Client: Which surface of the target does this binder cover?

Consultant: A mostly helical patch, with adjoining loops, on a DUF2087 domain-containing protein from Streptomycetaceae. Acidic residues and arginines lie there alongside hydrophobic side chains. Everything I say about structures and binding comes from computational prediction, not measurement.

Client: Here is the target: MSENAATGPRAVTALFPRGRLTAIPRKTARREQVLVHLSETLFERDRDYSEREVNEALLTVHDDFSALRRHLVIGGHLSRTRDGSSYRRGK

And the starting design, a 90-residue minibinder: LEMYYRYYRVDERKISALLRKAGGDPAMLAALRNAQNIMRELERALEEAERNGGKDPALIYYIGRLVNAATDNILEALPILDELEEAAAQ

Computed backbone of the complex, before any changes:
Amino acid sequence: MSENAATGPRAVTALFPRGRLTAIPRKTARREQVLVHLSETLFERDRDYSEREVNEALLTVHDDFSALRRHLVIGGHLSRTRDGSSYRRGK
Amino acid sequence: LEMYYRYYRVDERKISALLRKAGGDPAMLAALRNAQNIMRELERALEEAERNGGKDPALIYYIGRLVNAATDNILEALPILDELEEAAAQ
């Protein structure tokens, strides 16, 4: 069961009115909830994605795909090769 | 190529807004100035790729690297802004 101080998994979907994220949260905990949600909904485990495929998936929910992708990598939700040629789900 | 132009337009505006909020913080200003310089080079590279019809894979790859680098600098600035705003809000 998730630990839930102010928000839960259902609360994160409130940040996606009509399926689109209006802004990347600046608060770290809120942003992590968004990143977990995106990793679970947009990307399959055990599949390699090109950078273009990752960007296109993120564009379906937000215009600043590069910021989202970087947050996903920094947070360990996606991992990538050193040259950025391949991405996959991390843990 | 069109998705990189969308990125360019969004982040050019974001950098400008963040510069107004930097409040003279030297680390925040340095990161945002770096991002601006990269965005200028990104614009040049996008124009070259467009004239080329997207046929130069090395140039397309370079464009992706510039996008990543500009993003890294913008993301360096955001935690600093968060701290400034939290202090102001008490």
């Amino acid at each position: 069961m998730s630990e839930n101080a102010a928000t839960g998994p259902r609360a994160v979907t409130a940040l996606f009115p009509r399926g689109r994220l209006t802004a990347i949260p600046r608060k770290t905990a809120r942003r992590e909830q968004v990143l977990v949600h995106l990793s679970e909904t947009l990307f399959e485990r055990d599949r390699d994605y090109s950078e273009r495929e990752v960007n296109e998936a993120l564009l379906t929910v937000h215009d600043d795909f590069s910021a989202l992708r970087r947050h996903l990598v920094i947070g360990g939700h996606l991992s990538r090769t050193r040259d950025g040629s391949s991405y996959r789900r991390g843990k | 190529l069109e998705m990189y132009y969308r990125y360019y337009r969004v982040d050019e505006r974001k950098i400008s807004a963040l510069l107004r909020k930097a409040g003279g913080d030297p680390a925040m200003l340095a990161a945002l100035r770096n991002a601006q310089n990269i965005m200028r080079e990104l614009e040049r590279a996008l124009e070259e790729a467009e004239r080329n019809g997207g046929k130069d894979p090395a140039l397309i790859y370079y464009i992706g690297r510039l996008v990543n680098a500009a993003t890294d600098n913008i993301l360096e600035a955001l935690p600093i802004l968060d701290e400034l705003e939290e202090a102001a809000a008490q």

How do they meet?

Consultant: On binder helix 1, Met3, Tyr4 and Tyr7 gather around target Phe65, while the binder's Arg6 and Lys14 form salt bridges with target Asp63 and Asp64, respectively. Along binder helix 3, Arg65 pairs with target Glu51, Asn68 with target Arg69, Asp72 with target Arg70, and Asp82 and Glu85 with target Arg26. Binder Thr71 and Leu75 add packing.

Client: What happens with Tyr7Asp, Arg65Gln and Asp72Gln in the binder?

Consultant: That variant ranks far worse than the start and has no reliable pose. It removes the ring lying against target Phe65 and Ser66, plus the charges paired with target Glu51 and Arg70. The new aspartate may also repel target Asp64, but these effects can't be separated.

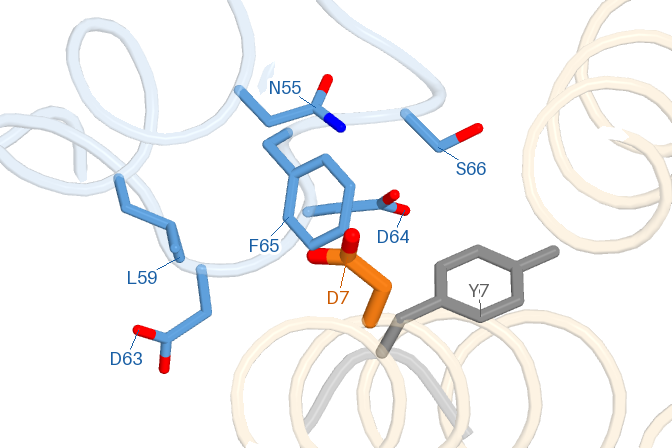
Tyr7Asp laid onto the starting pose, with the old side chain gray, the new one orange, and target residues including Asp64, Phe65 and Ser66 blue. Dashes in these pictures mark polar contacts in a single prediction; the text counts only contacts that most of the models share.

Client: And Tyr7Gln, Asp11Asn and Asn73Glu?

Consultant: Predicted binding is stronger, and this becomes the running best. Binder Gln7 keeps the packing against target Phe65 and Ser66, and adds hydrogen bonds to their backbone and to target Asp64. An amide suits this spot because it can both donate and accept such bonds. Asp11Asn removes a negative charge beside target Asp64, which may help too, while binder position 73 makes no lasting contact either way.

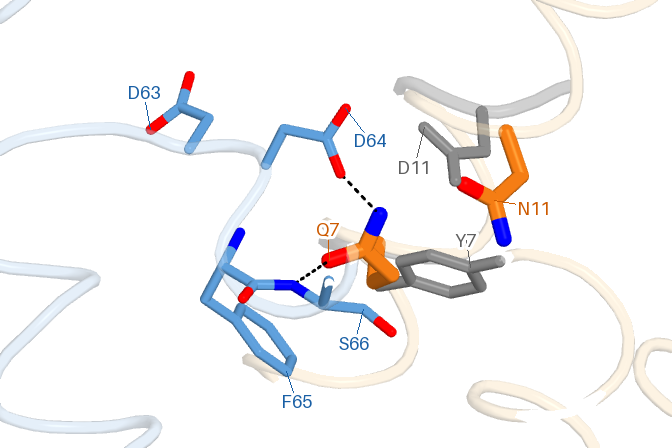
Tyr7Gln and Asp11Asn beside target Asp63, Asp64, Phe65 and Ser66.

Client: On that background, what about Arg6Gln, Asp72Trp and Glu85Ala?

Consultant: The predicted effect is negative. Tryptophan still rests against target Arg70 but cannot make the aspartate's salt bridge, a plausible cause. Binder Arg6 and Glu85 only graze the target in the running best; the new glutamine still brushes target Leu59, and the alanine has no stable partner.

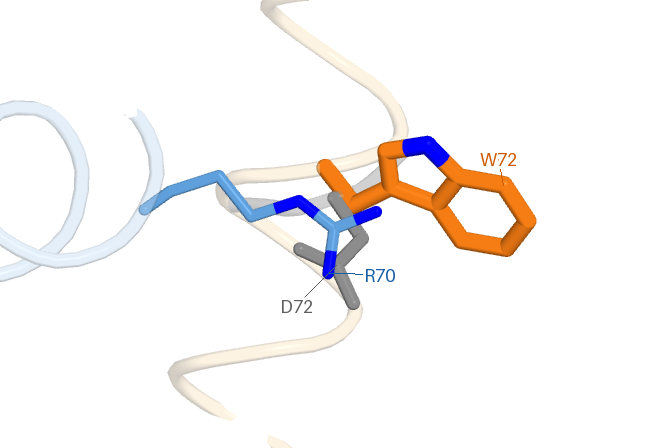
Asp72Trp next to target Arg70.

Client: How do Gln7Arg, Tyr61Gln, Asn68Ala and Leu75Arg fare?

Consultant: By the model, this variant is far less likely to bind, and its placement is uncertain. It gives up the binder's Gln7 amide and Asn68's hydrogen bonds to target Glu51 and Arg69. Leu75Arg puts a positive charge where leucine meets target Ala67, Arg70 and His71, possibly causing repulsion. Binder Tyr61 has no regular contact to lose.

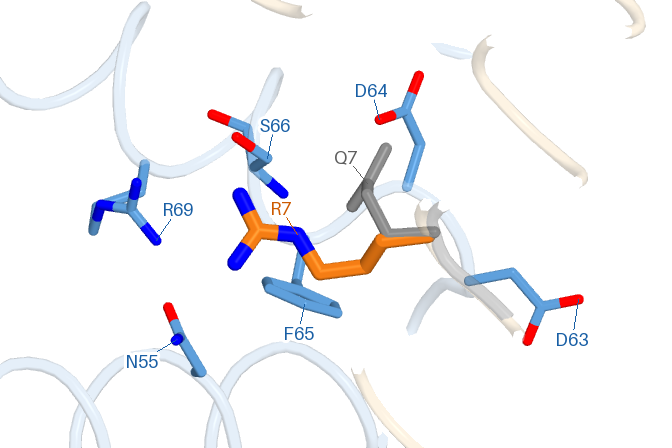
Gln7Arg overlaid on the earlier pose, near target Asp64, Phe65, Ser66 and Arg69.

Client: Suppose Gln7Arg comes with Asp72Ser and Glu85Leu instead?

Consultant: It ranks far worse than the running best, with no dependable pose. Arginine might seem a good partner for target Asp64, but it may be too long to reproduce glutamine's backbone hydrogen bonds. Asp72Ser also removes the charge paired with target Arg70, so the arginine can't take all the blame.

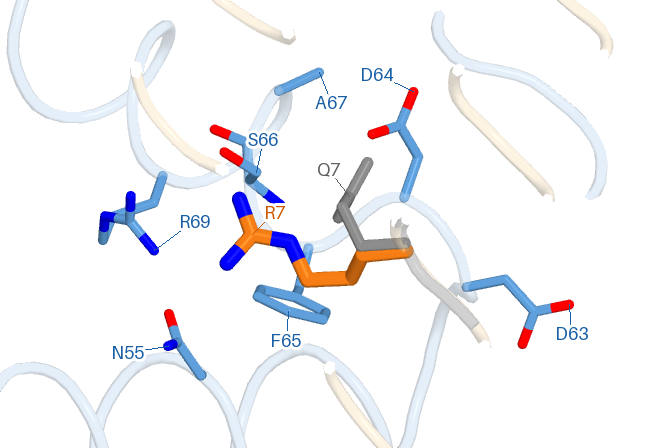
Gln7Arg placed on the earlier pose, among target Asp63, Asp64, Phe65 and Ser66.

Client: What do Gln7Ile, Val67Pro and Leu75Gln do?

Consultant: They make predicted binding much weaker, leaving the new contacts unclear. Isoleucine's side chain cannot hydrogen-bond to target Asp64, proline may distort binder helix 3 near target Ser66, and glutamine replaces a hydrophobic contact with target Arg70 and His71. Any of these could matter.

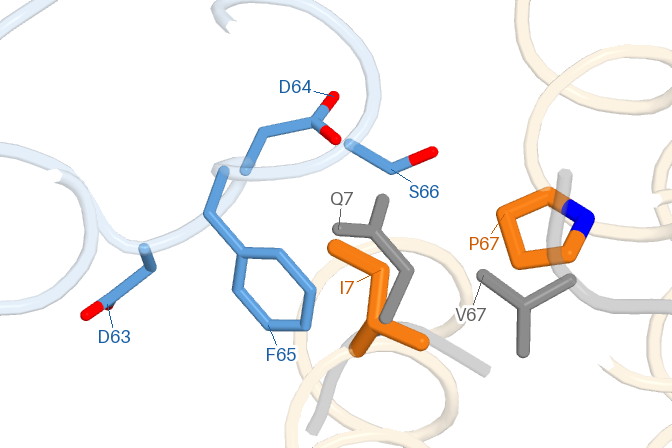
Gln7Ile and Val67Pro with target Asp64, Phe65 and Ser66.

Client: How about Arg6Phe with Asp72Ile?

Consultant: The predicted effect is strongly negative, and no trustworthy pose emerges. In the running best, binder Arg6 only skims target Leu59 and Asp63, whereas binder Asp72 forms a salt bridge with target Arg70. I suspect the loss of that bridge, although neither mutation appears alone.

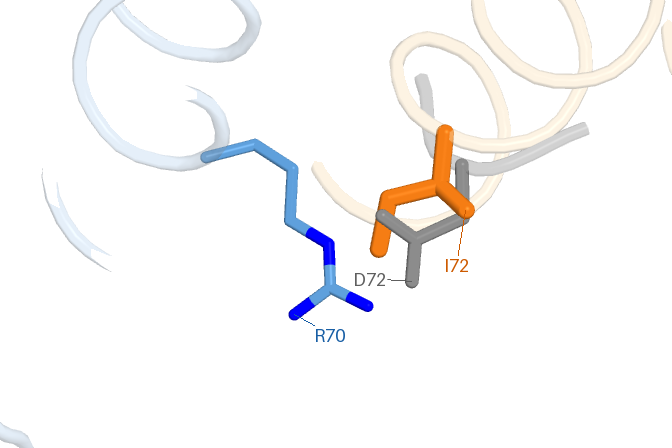
Asp72Ile superimposed on the earlier pose beside target Arg70.

Client: And Val67Ile with Leu75Lys, both on helix 3?

Consultant: This pair ranks far worse, and the model can't settle on a placement. Lysine would bring a positive charge to the leucine's spot against target Arg70, which is probably unfavorable. Isoleucine adds bulk where valine just reaches target Ser66, so crowding is another possibility.

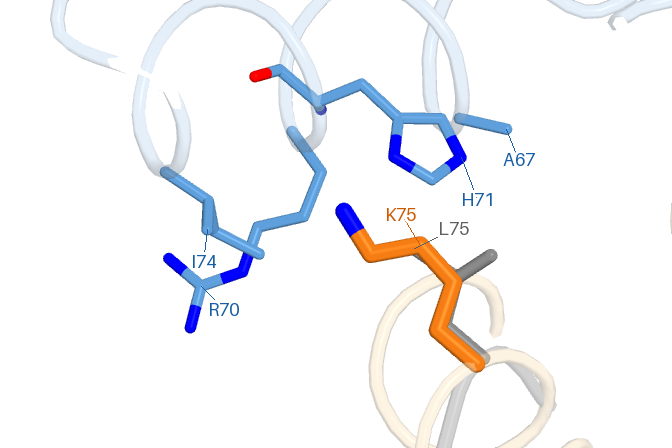
Leu75Lys laid onto the earlier pose, facing target Ala67, Arg70, His71 and Ile74.

Client: What comes of Tyr4Ile, Gln7Met and Leu75Tyr?

Consultant: Binding is much less likely, by the model, with no clear pose to inspect. Methionine is close to glutamine in size but lacks the amide that bonds to target Asp64 and the neighboring backbone. The variant also loses a ring lightly touching target Phe65 and introduces one where leucine fits against target Arg70.

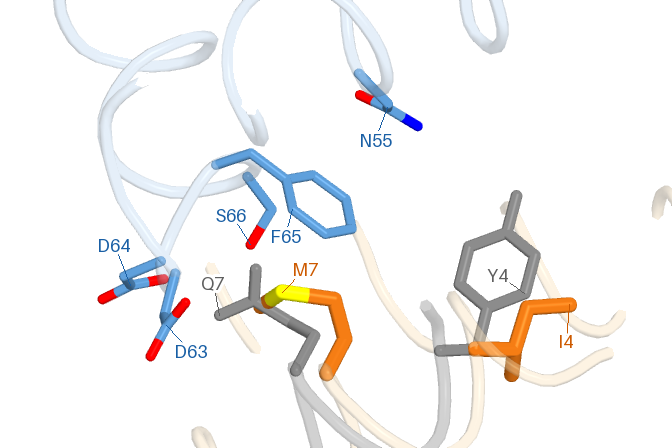
Gln7Met and Tyr4Ile near target Asn55, Asp64, Phe65 and Ser66.

Client: What about Gln7Trp, Lys14Gln, Val67Gly and Glu85Asp?

Consultant: Predicted binding is weaker. Tryptophan keeps the packing and a hydrogen bond to target Asp64, but loses those to the backbone of target Phe65 and Ser66. Lys14Gln gives up the salt bridge to target Asp64, while the other mutations affect only marginal contacts. Binder Asn11 gains a hydrogen bond to that aspartate and binder Arg6 packs more closely, apparently without making up the difference.

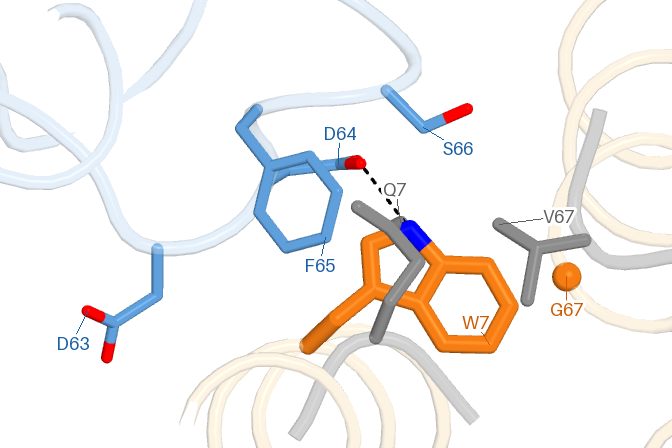
Gln7Trp and Val67Gly alongside target Asp64, Phe65 and Ser66.

Client: How does the model treat Arg6Asn, Gln7Asn and Val67Thr?

Consultant: It ranks the variant far worse and finds no convincing pose. Asparagine keeps glutamine's amide but is one carbon shorter, so it may fall short of the backbone at target Phe65 and Ser66. The other mutations replace residues with only faint contacts, though both could make the binder's helices less stable.

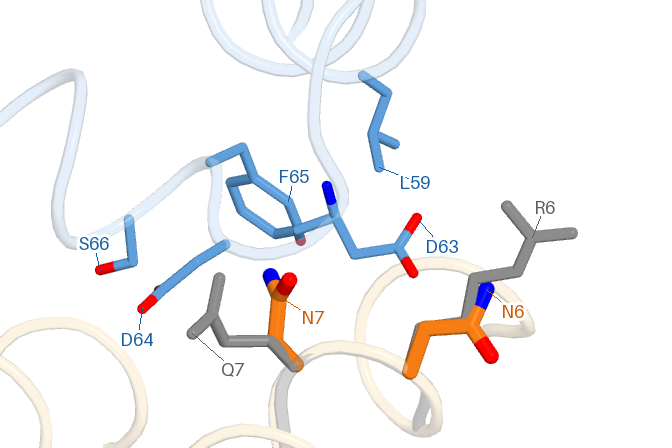
Gln7Asn and Arg6Asn overlaid on the earlier pose, with target Leu59 and Asp63 through Ser66.

Client: And Gln7Ile, Asn68Phe and Thr71Trp?

Consultant: There is a large negative predicted effect. Each mutation replaces a hydrogen-bonding side chain with a hydrophobic one: binder Gln7 bonds to target Asp64, binder Asn68 to target Glu51 and Arg69, and binder Thr71 to target Ser66. The new arrangement is uncertain, but covering those polar groups without suitable partners would probably be costly.

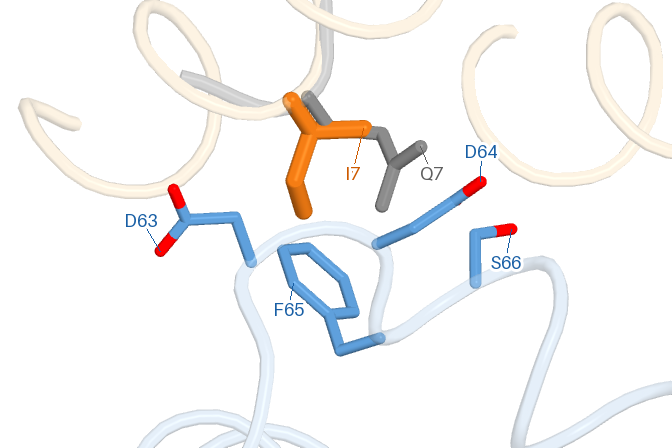
Gln7Ile set on the earlier pose beside target Asp64, Phe65 and Ser66.

Client: What happens with Lys21Arg and Asn68Asp?

Consultant: The variant ranks better, so both mutations join the running best. Where asparagine hydrogen-bonds to target Glu51 and Arg69, binder Asp68 makes a salt bridge with target Arg69 and a hydrogen bond to target Ser66. Those gains plausibly outweigh having the acidic target Glu51 nearby. Binder Arg21, like the lysine, leaves a positive charge near target Arg26, so its contacts suggest no benefit.

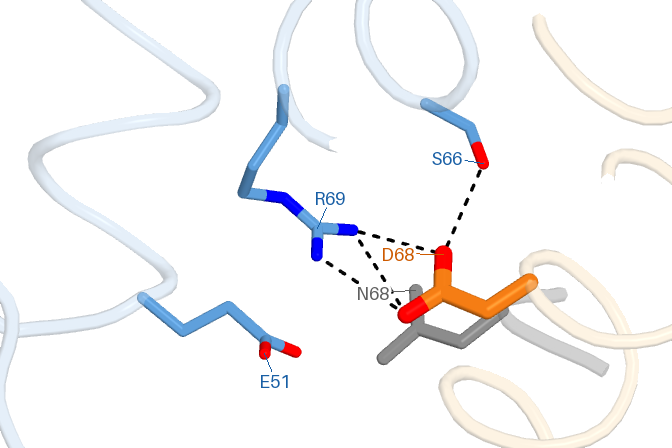
Asn68Asp among target Glu51, Ser66 and Arg69.

Client: From there, how about Tyr4His and Lys14Thr on helix 1?

Consultant: Predicted binding is far weaker, and the pose becomes unreliable. Histidine offers a smaller, more polar ring than the tyrosine lying against target Phe65. Threonine cannot replace lysine's salt bridge to target Asp64. Either loss could loosen this helix's hold.

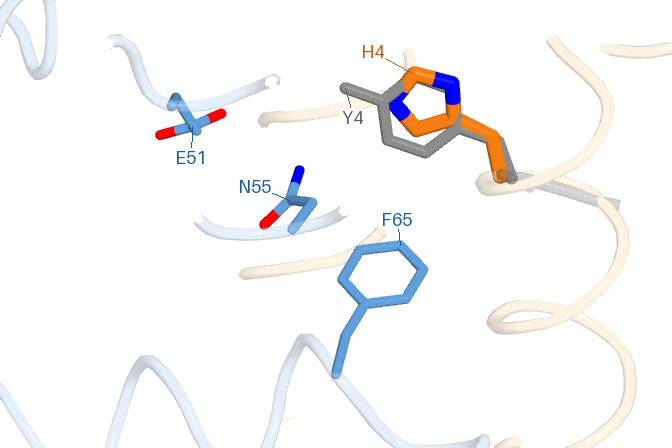
Tyr4His laid onto the earlier pose near target Glu51, Asn55 and Phe65.

Client: What do Gln7Glu, Arg21Lys, Asp68Tyr and Glu85Lys give?

Consultant: A variant much less likely to bind, by the model, with no well-defined pose. Glutamate would put a negative charge beside target Asp64 and lacks glutamine's hydrogen-bond donor. Asp68Tyr removes the partner of target Arg69. Those seem likelier causes than restoring binder Lys21 or changing binder Glu85, which has no persistent contact in the running best.

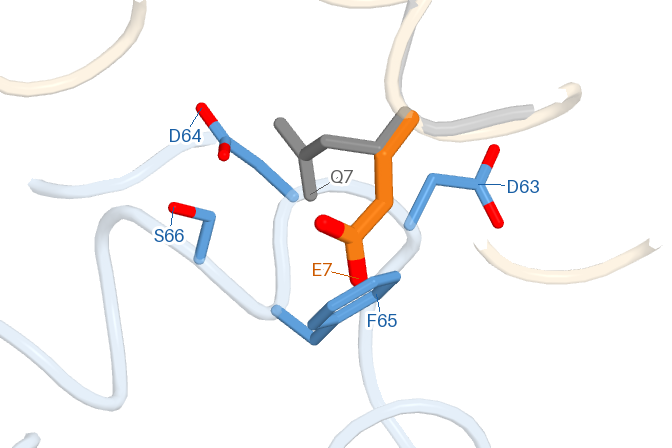
Gln7Glu superimposed on the earlier pose, with target Asp63, Asp64, Phe65 and Ser66.

Client: And Tyr4Phe, Asn34Arg, Val67Ala and Pro79Asp?

Consultant: The predicted effect is positive, and all are carried into the running best. Binder Phe4 keeps a ring against target Phe65, and binder Ala67 brushes target Ser66 as valine does. Binder positions 34, on helix 2, and 79, on helix 3, make no lasting contact before or after. Elsewhere, binder Met3 gains packing with target Glu56, while binder Asp72 loses packing with target Arg70. These contacts don't clearly explain the gain.

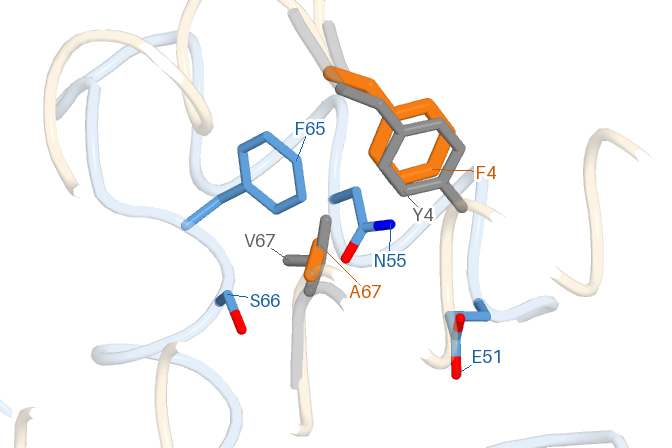
Tyr4Phe and Val67Ala with target Glu51, Asn55, Phe65 and Ser66.

Client: How do Met3Ile, Asp68Tyr, Thr71Ser and Leu81Trp compare with that?

Consultant: They rank far worse, and the new contacts can't be read reliably. Asp68Tyr again removes the charge facing target Arg69. Branched isoleucine may fit poorly where methionine lies across target Asn55, Glu56 and Phe65, and serine offers less packing surface than threonine to target Ser66 and Ala67. Tryptophan adds bulk where leucine hardly reaches target Arg26.

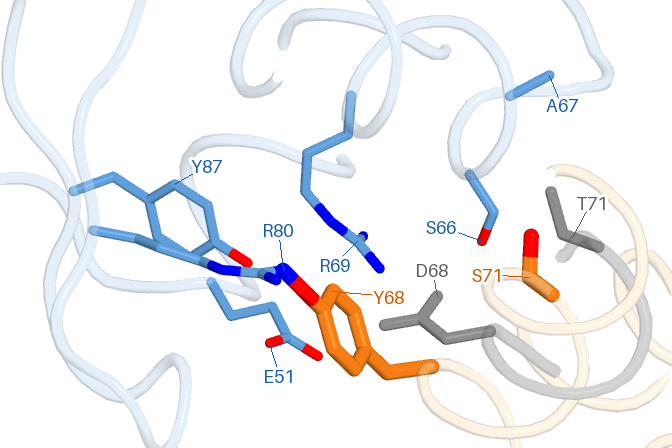
Asp68Tyr and Thr71Ser near target Glu51, Ser66, Ala67 and Arg69.

Client: What about Gln7His, Arg65Tyr and Leu75Phe?

Consultant: Predicted binding is much weaker, without a credible pose. Histidine can form hydrogen bonds, but its rigid ring may miss the target backbone that glutamine reaches. Arg65Tyr removes the salt bridge to target Glu51, and phenylalanine may be too bulky for leucine's place against target Arg70.

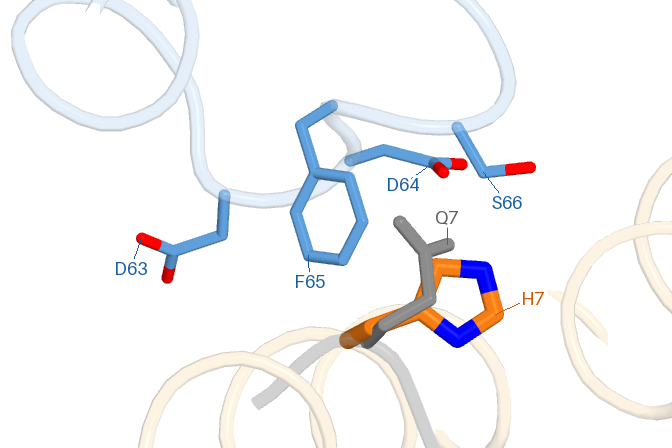
Gln7His beside target Asp63, Asp64, Phe65 and Ser66.

Client: Which design is best overall?

Consultant: The one carrying Tyr4Phe, Tyr7Gln, Asp11Asn, Lys21Arg, Asn34Arg, Val67Ala, Asn68Asp, Asn73Glu and Pro79Asp. It ranks far better than the start, and its interface is predicted with confidence.

Its sequence is: LEMFYRQYRVNERKISALLRRAGGDPAMLAALRRAQNIMRELERALEEAERNGGKDPALIYYIGRLADAATDEILEALDILDELEEAAAQ

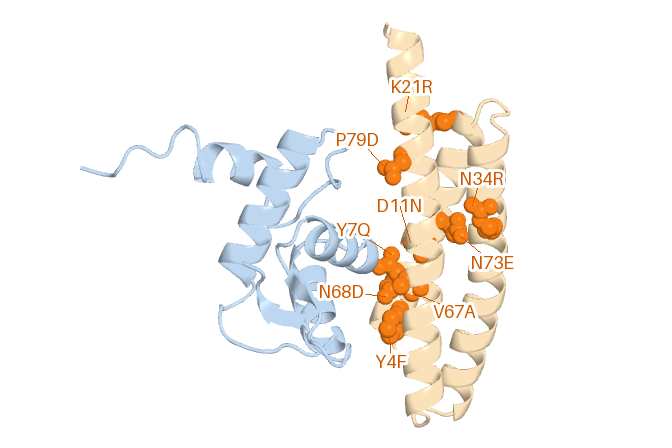
The whole final complex, with the target pale blue, the binder pale orange, and side chains that differ from the start as orange spheres.

Client: So what does this target want from a binder?

Consultant: On binder helix 1, the predictions favor glutamine at position 7, hydrogen-bonding to target Asp64 and the backbone of target Phe65 and Ser66. Around it, they favor the binder's hydrophobic Met3 and Phe4 against target Phe65, its positive Arg6 and Lys14 facing target Asp63 and Asp64, and a neutral residue at binder position 11.

On helix 3, they favor complementary charges: binder Arg65 for target Glu51, aspartates at binder positions 68 and 72 for target Arg69 and Arg70, and acidic residues at 82 and 85 for target Arg26. Binder Thr71 supplies a compact hydrogen-bonding contact with target Ser66, and binder Leu75 a hydrophobic one with target Arg70.

The predictions argue against replacing binder Gln7, even with something similar, giving up the salt bridges, or putting positive charges or large rings at binder position 75. Because the mutations always come in groups, each of these preferences remains an inference.